The starting design is a 126-residue nanobody directed at a bacterial 4a-hydroxytetrahydrobiopterin dehydratase.

Target sequence: MDNWKIEPPKLKKEYKFKNFLSAINFVNEVAKISEELNHHPNIYIYYNVVIIETWTHSENGITEKDYELAKKIDGILEQSNQK

Starting nanobody: QVQLVESGGGLVQAGDSLRLSCAASGRTSSIGAMAWFRQAPGKEREFVAAITWRYDFIYYADSVRGRFTISKDNAKNTVNLRMNSLKSEDTAIYYCAAIRRSRPSNPLRLEEYDYWGQGTQVTVSS

Computed backbone of the complex, before any changes:
Amino acid sequence: MDNWKIEPPKLKKEYKFKNFLSAINFVNEVAKISEELNHHPNIYIYYNVVIIETWTHSENGITEKDYELAKKIDGILEQSNQK
Amino acid sequence: QVQLVESGGGLVQAGDSLRLSCAASGRTSSIGAMAWFRQAPGKEREFVAAITWRYDFIYYADSVRGRFTISKDNAKNTVNLRMNSLKSEDTAIYYCAAIRRSRPSNPLRLEEYDYWGQGTQVTVSS
């Protein structure tokens, strides 16, 4: 999997899935993590492609909150690969 | 404050490998990311590699991707740069740098770094 790219002021990653339902299931898991952390990304869905962007608005940049969210989102795919 | 000391530089032949180390001391719990930058004679200081301290996100300049490996040793508060397949273009003074954890940061930007080492010379003869 590709690493999260720094595109200031945001941390960004693109994910590709085999179909639309897989992409939507992933987005739902991202939402759960985002609510647990009380830190919410922008999510863009283009059929089977999902782009996630995260940044800390109050700091106008990337903080530890963004790196934490990114790490946990990567963890979703470990569980998904086992299903 | 954080103090950074680089070591491991030297004179090597093209194709050789070299390992740089950067030891951090002082208030190291405040570190959010560490990086290597380099400066060749007559050129501006440029980004080489970075690692975020808590979550281990790693970034490389395109010119070194696949040849250099950044890593950290939490027990020694050190960051290492393993440089393989060295080229004459890699000749430079290599600087270790650190960003504080308490503020937003772009670990790729030289201007974001609060603490700098004195540098260690790497010379690659063709």

Every structure and binding outcome here is computed rather than measured. Residues are numbered sequentially along each chain, not by an antibody scheme.

The nanobody meets the target through two loops. In CDR2, T52, Y55 and F57 gather around Y67 on a target helix, while I58 and Y59 hydrogen-bond near the target's N-terminus. In CDR3, R101, P104 and S105 lie along the target's E59 to E64 stretch, and P107 and L108 rest on its I6. Each variant is built on the current lead, initially this design, and compared with it.

The first variant is T52D/Y55F. Binder T52 touches target Y67, and Y55 lies across Y67, E68 and K71. What happens to predicted binding is that it drops sharply. The complex cannot be modeled reliably. A carboxylate beside an aromatic ring may be costly to bury, but the loss of the Y55 hydroxyl could also matter.

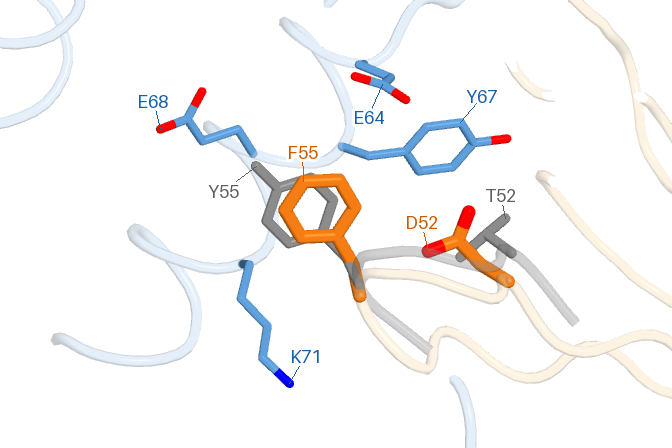
T52D/Y55F near target E64, Y67, E68 and K71, with old side chains gray, new ones orange and target residues blue. Only one of the repeated predictions is pictured each time, with dashes for its possible hydrogen bonds; some don't hold up in repeat predictions, and the text doesn't count them.

Y55R/F57R replaces Y55 and its neighbor F57, whose ring contacts target W4, Y67, A70 and K71. With both in place, the binder is predicted to fall far short of the current lead. No dependable binding position emerges. Arginines probably replace the ring packing poorly, and they would bring positive charge near target K71.

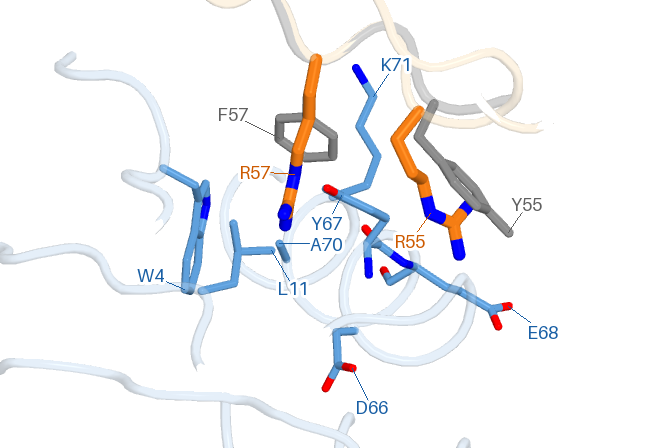
Y55R/F57R laid onto the earlier pose, with target W4, Y67, E68, A70 and K71.

In I58F/Y59L, the outgoing I58 hydrogen-bonds through its backbone to target N3, while Y59 bonds to the backbone of target W4 and touches I6. Predicted binding worsens greatly. The binder's placement becomes uncertain. Leucine cannot make tyrosine's side-chain hydrogen bond, a plausible cost, though the bulkier F58 may contribute.

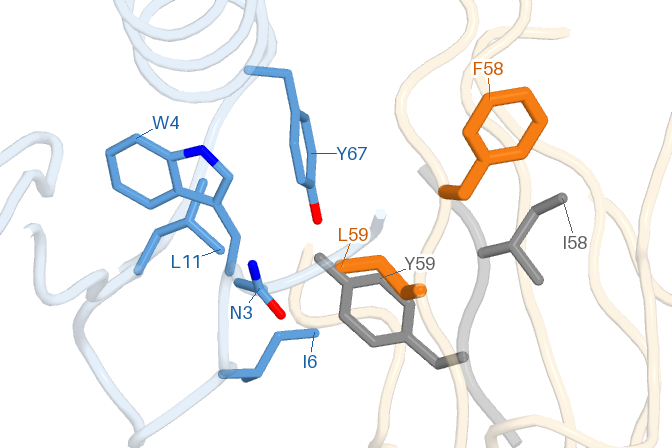
I58F/Y59L beside target N3, W4, I6, L11 and Y67.

P104G/S105V alters CDR3, where P104 rests on target E59 and G61 and S105 pairs backbone to backbone with I62. Relative to the current lead, it seems to favor complex formation in the model. G104 only grazes target I62 and T63. V105 keeps the I62 bond, leans on target Y67 and hydrogen-bonds to it through the valine's backbone. Glycine may let the loop settle while valine adds nonpolar surface. Both substitutions carry forward.

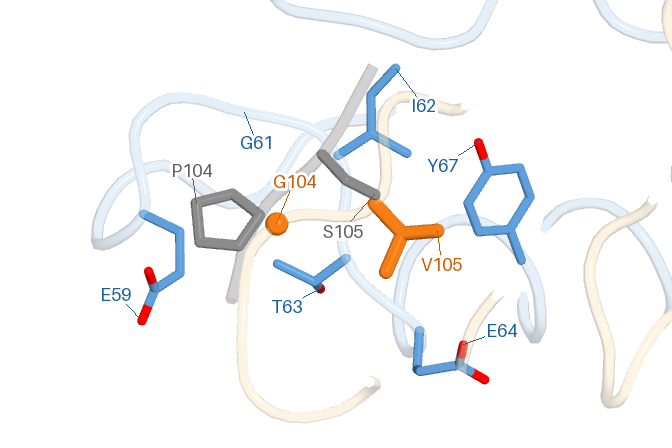
P104G/S105V among target E59, G61, I62, T63 and Y67.

G104F/L108K changes that lightly engaged glycine, along with the leucine on target I6. Were the binder to take on both, the expected result would be a loss of binding. F104 reaches target Y67 and K108 still meets I6, but V105 loses its I62 bond and its Y67 packing. The new ring may displace the valine.

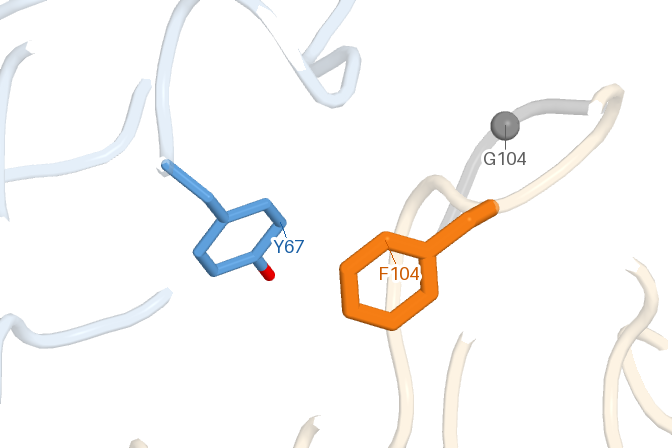
G104F and target Y67, with the old binder laid onto the new pose.

Y55D/I58P replaces the tyrosine on the target helix and the isoleucine whose backbone bonds to target N3. What happens to modeled binding is that it falls steeply. No trustworthy arrangement is found. Aspartate would put negative charge near target E68, and proline restricts the backbone and removes its amide hydrogen, so either could be responsible.

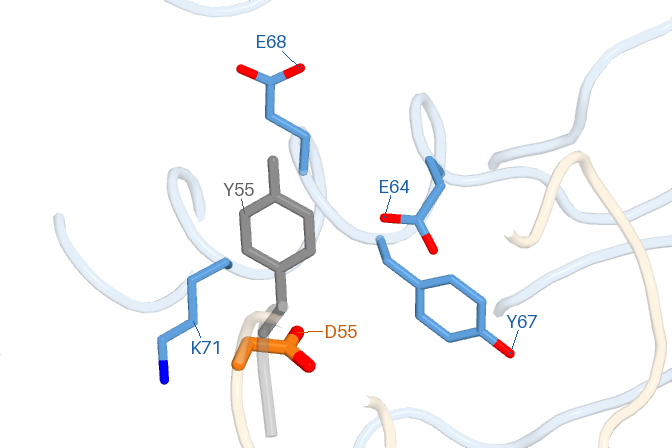
Y55D laid onto the earlier pose, with target E64, Y67, E68 and K71.

T52I changes only the threonine that touches target Y67. With it in place, the binder is predicted to outperform the current lead by a wide margin. I52 still contacts Y67, while binder Y55 gains packing against target E64 and R101 forms a salt bridge with that glutamate. Isoleucine keeps threonine's branched shape but is larger and nonpolar, which likely suits the ring and helps seat nearby residues. T52I joins the lead.

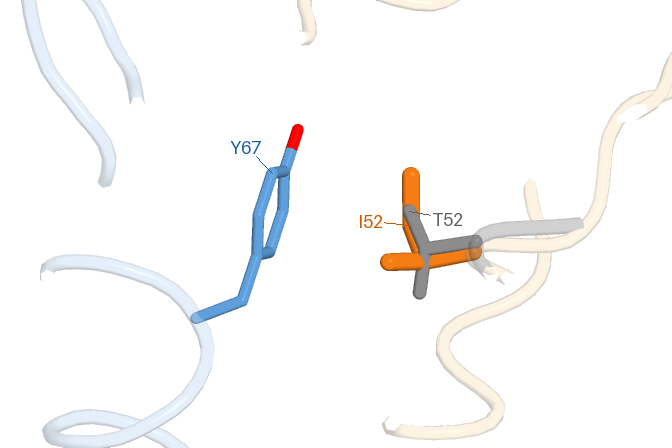
T52I beside target Y67.

R103K/L108F alters two CDR3 residues: R103, salt-bridged to target E59 in the current lead, and L108, on target I6. Computed binding worsens markedly. F108 retains the I6 contact, but K103 finds no consistent partner. Lysine keeps the charge yet may lack arginine's reach and hydrogen-bonding geometry, although a cost from F108 cannot be excluded.

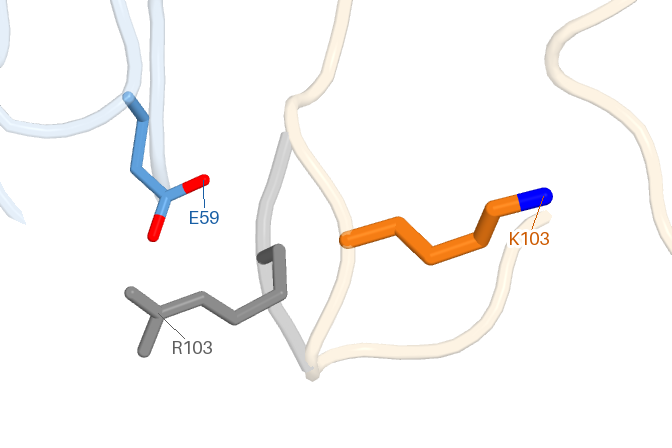
R103K beside target E59.

G104L replaces the glycine that skims target I62 and T63. Relative to the current lead, it seems to leave predicted complex formation about unchanged. L104 lies against target E59 and G61, a fairly polar surface that may offer leucine little reward. The lead keeps glycine.

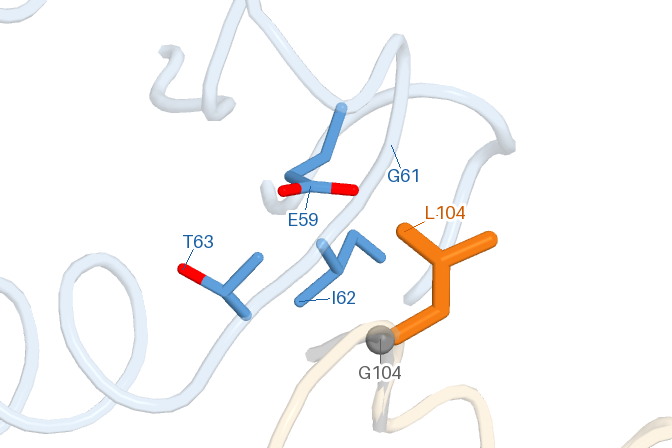
G104L with target E59, G61, I62 and T63.

Y59M exchanges the tyrosine that bonds to the target's W4 backbone and touches I6. Were the binder to adopt it, the predicted result would be a large loss of binding. The complex has no reliable geometry. Methionine offers neither a ring nor a hydroxyl, and both may help anchor CDR2.

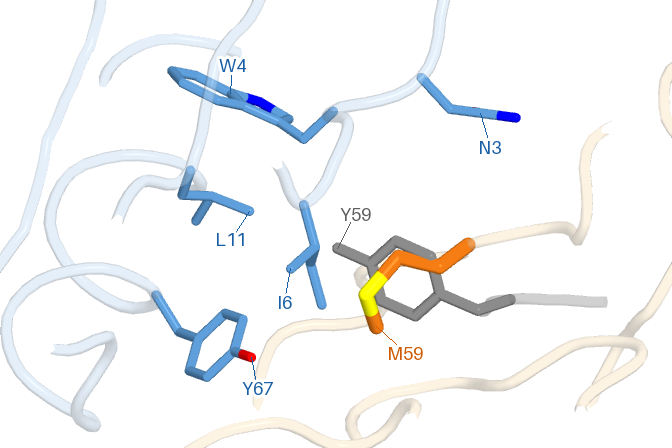
Y59M near target N3, W4, I6, L11 and Y67.

Y59V puts a branched side chain in place of the same tyrosine, beside target W4 and I6. What happens to predicted binding is that it goes far down. Again the binder cannot be placed with confidence. Valine is presumably too short to fill the space, and it has no hydroxyl.

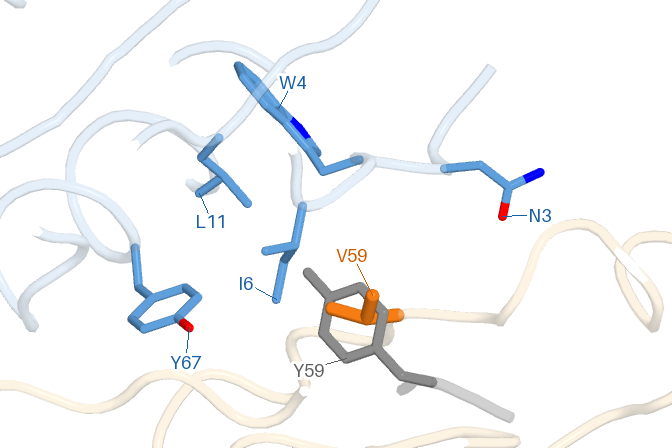
Y59V near target N3, W4, I6, L11 and Y67.

R101N/G104Y replaces the arginine paired with target E64 and the glycine near I62. With these in place, the binder is expected to underperform the current lead. N101 touches E64 without a salt bridge, and Y104 meets target G61 and I62. Binder Y55 also loses its E64 contact, and V105 its hydrogen bond to Y67. Lost charge pairing, a shifted loop or both could explain the decline.

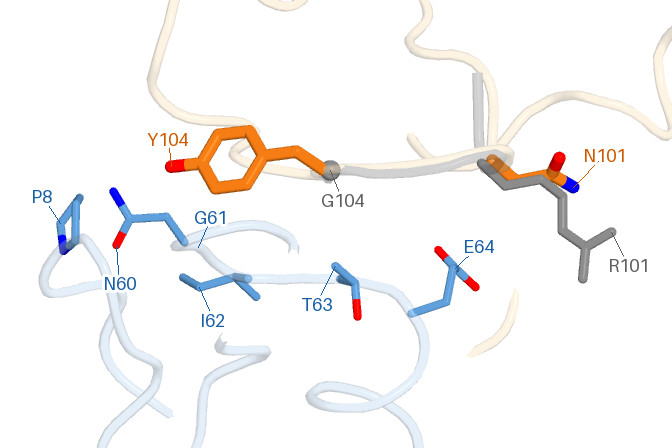
R101N/G104Y among target G61, I62, T63 and E64.

Y59F returns to the tyrosine that engages target W4 and I6. Predicted binding worsens, though less than with methionine or valine. F59 nestles against target I6, L11 and Y67, but the W4 hydrogen bond disappears, as does the bond from binder I58 to target N3. Together, these single substitutions suggest that the ring provides the fit and the hydroxyl secures it.

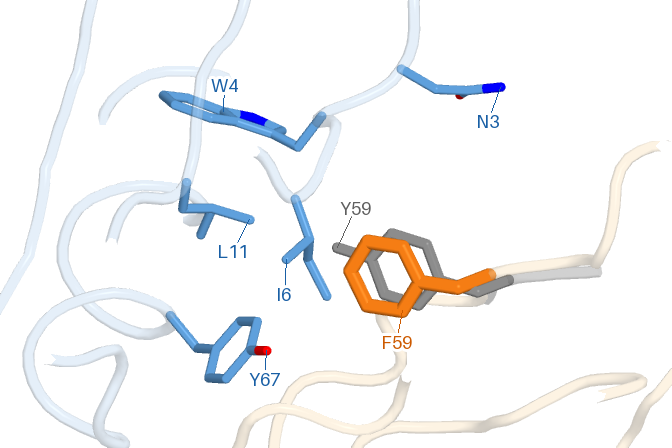
Y59F near target N3, W4, I6, L11 and Y67.

F57V/G104T changes the ring spanning target W4, Y67, A70 and K71, plus the glycine near I62. Relative to the current lead, it seems to strongly disfavor the modeled complex. V57 reaches only Y67, and T104 touches target G61. Binder Y59 gains contact with Y67, while R101 loses packing on E64. The smaller footprint at 57 is the likeliest cause, though it is not tested alone.

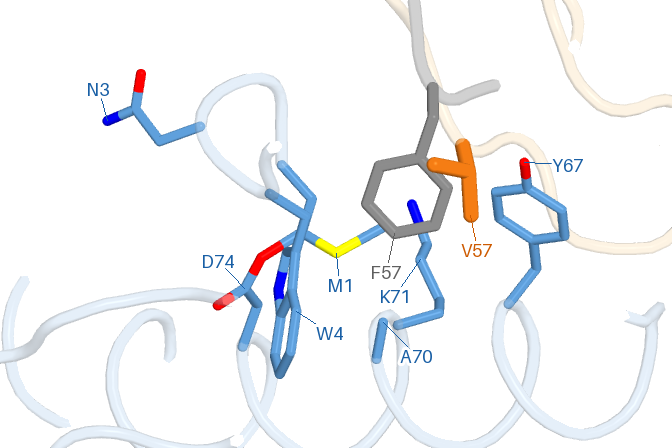
F57V with target W4, Y67, A70 and K71.

R54S/R101P replaces two arginines, one in CDR2 and one in CDR3, each salt-bridged to target E64. Were the binder to take on this pair, the computed result would be much weaker binding. S54 has no lasting target contact, and P101 merely touches E64. The glutamate probably suffers from losing both positive partners, and proline may also strain the loop.

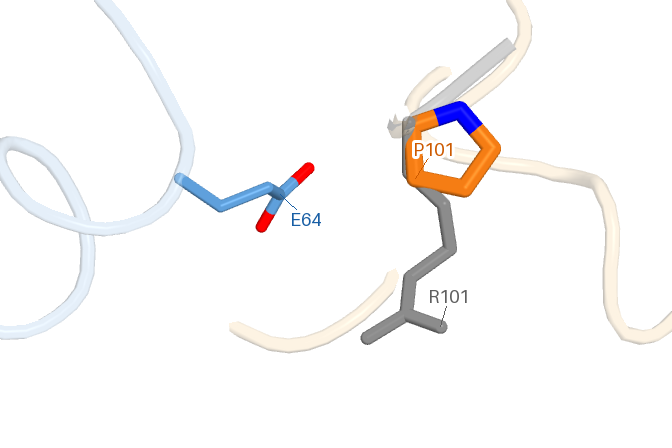
R101P beside target E64.

I52F/I58L changes the isoleucine against target Y67 and the one bonded to target N3. What happens to expected binding is that it declines severely. The model yields no convincing placement. Phenylalanine may be too large at 52, or leucine may disturb the backbone at 58; there are no reliable contacts to decide between them.

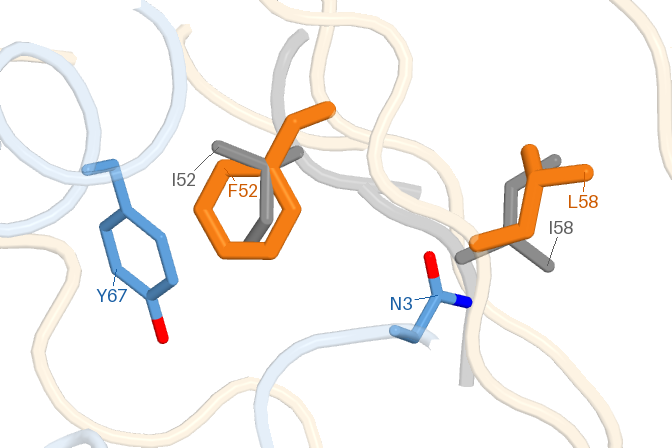
I52F/I58L with target N3 and Y67.

G32R/L108Y alters a CDR1 glycine that just brushes target E64, and the leucine on target I6. With both in place, the binder is predicted to outperform the current lead. R32 lies against E64 and forms a salt bridge, while R101 gives up its contacts there. Y108 stays on I6, and binder Y59 and V105 gain packing on target Y67 and T63, respectively. R32 may be a better-placed partner for E64, but Y108 could share the credit. Both substitutions are kept.

The best design overall carries G32R/T52I/P104G/S105V/L108Y. Its interface is confidently modeled, and it is predicted to bind far better than the starting nanobody.

Final sequence: QVQLVESGGGLVQAGDSLRLSCAASGRTSSIRAMAWFRQAPGKEREFVAAIIWRYDFIYYADSVRGRFTISKDNAKNTVNLRMNSLKSEDTAIYYCAAIRRSRGVNPYRLEEYDYWGQGTQVTVSS

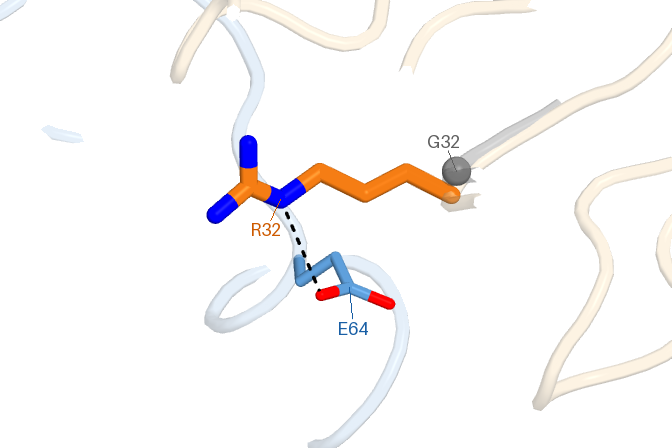
G32R beside target E64.



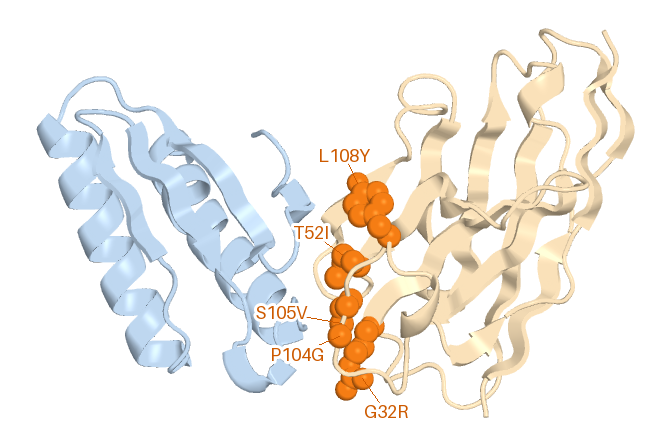
The whole final complex, with the target pale blue, the binder pale orange and side chains that differ from the start as orange spheres.

Against this target, the predictions favor a binder that surrounds Y67 with nonpolar and aromatic side chains: isoleucine at 52, the clearest single gain, with Y55, F57 and V105. They favor tyrosine at 59, for both its ring and its bond to the target's W4 backbone, and intact backbone bonds from binder 58 to target N3 and from 105 to I62. Arginines suit the acidic patch, with R103 facing target E59, and R54 and either R101 or R32 appearing as partners of E64. Target I6 accommodates leucine or tyrosine at 108, and position 104 does about equally well with glycine or leucine.

The predictions disfavor replacing Y59. On the less direct evidence of paired substitutions, they also warn against charges at 52, 55 or 57, a small residue at 57, aromatic rings at 52 or 104, and removing a salt-bridging arginine without supplying another.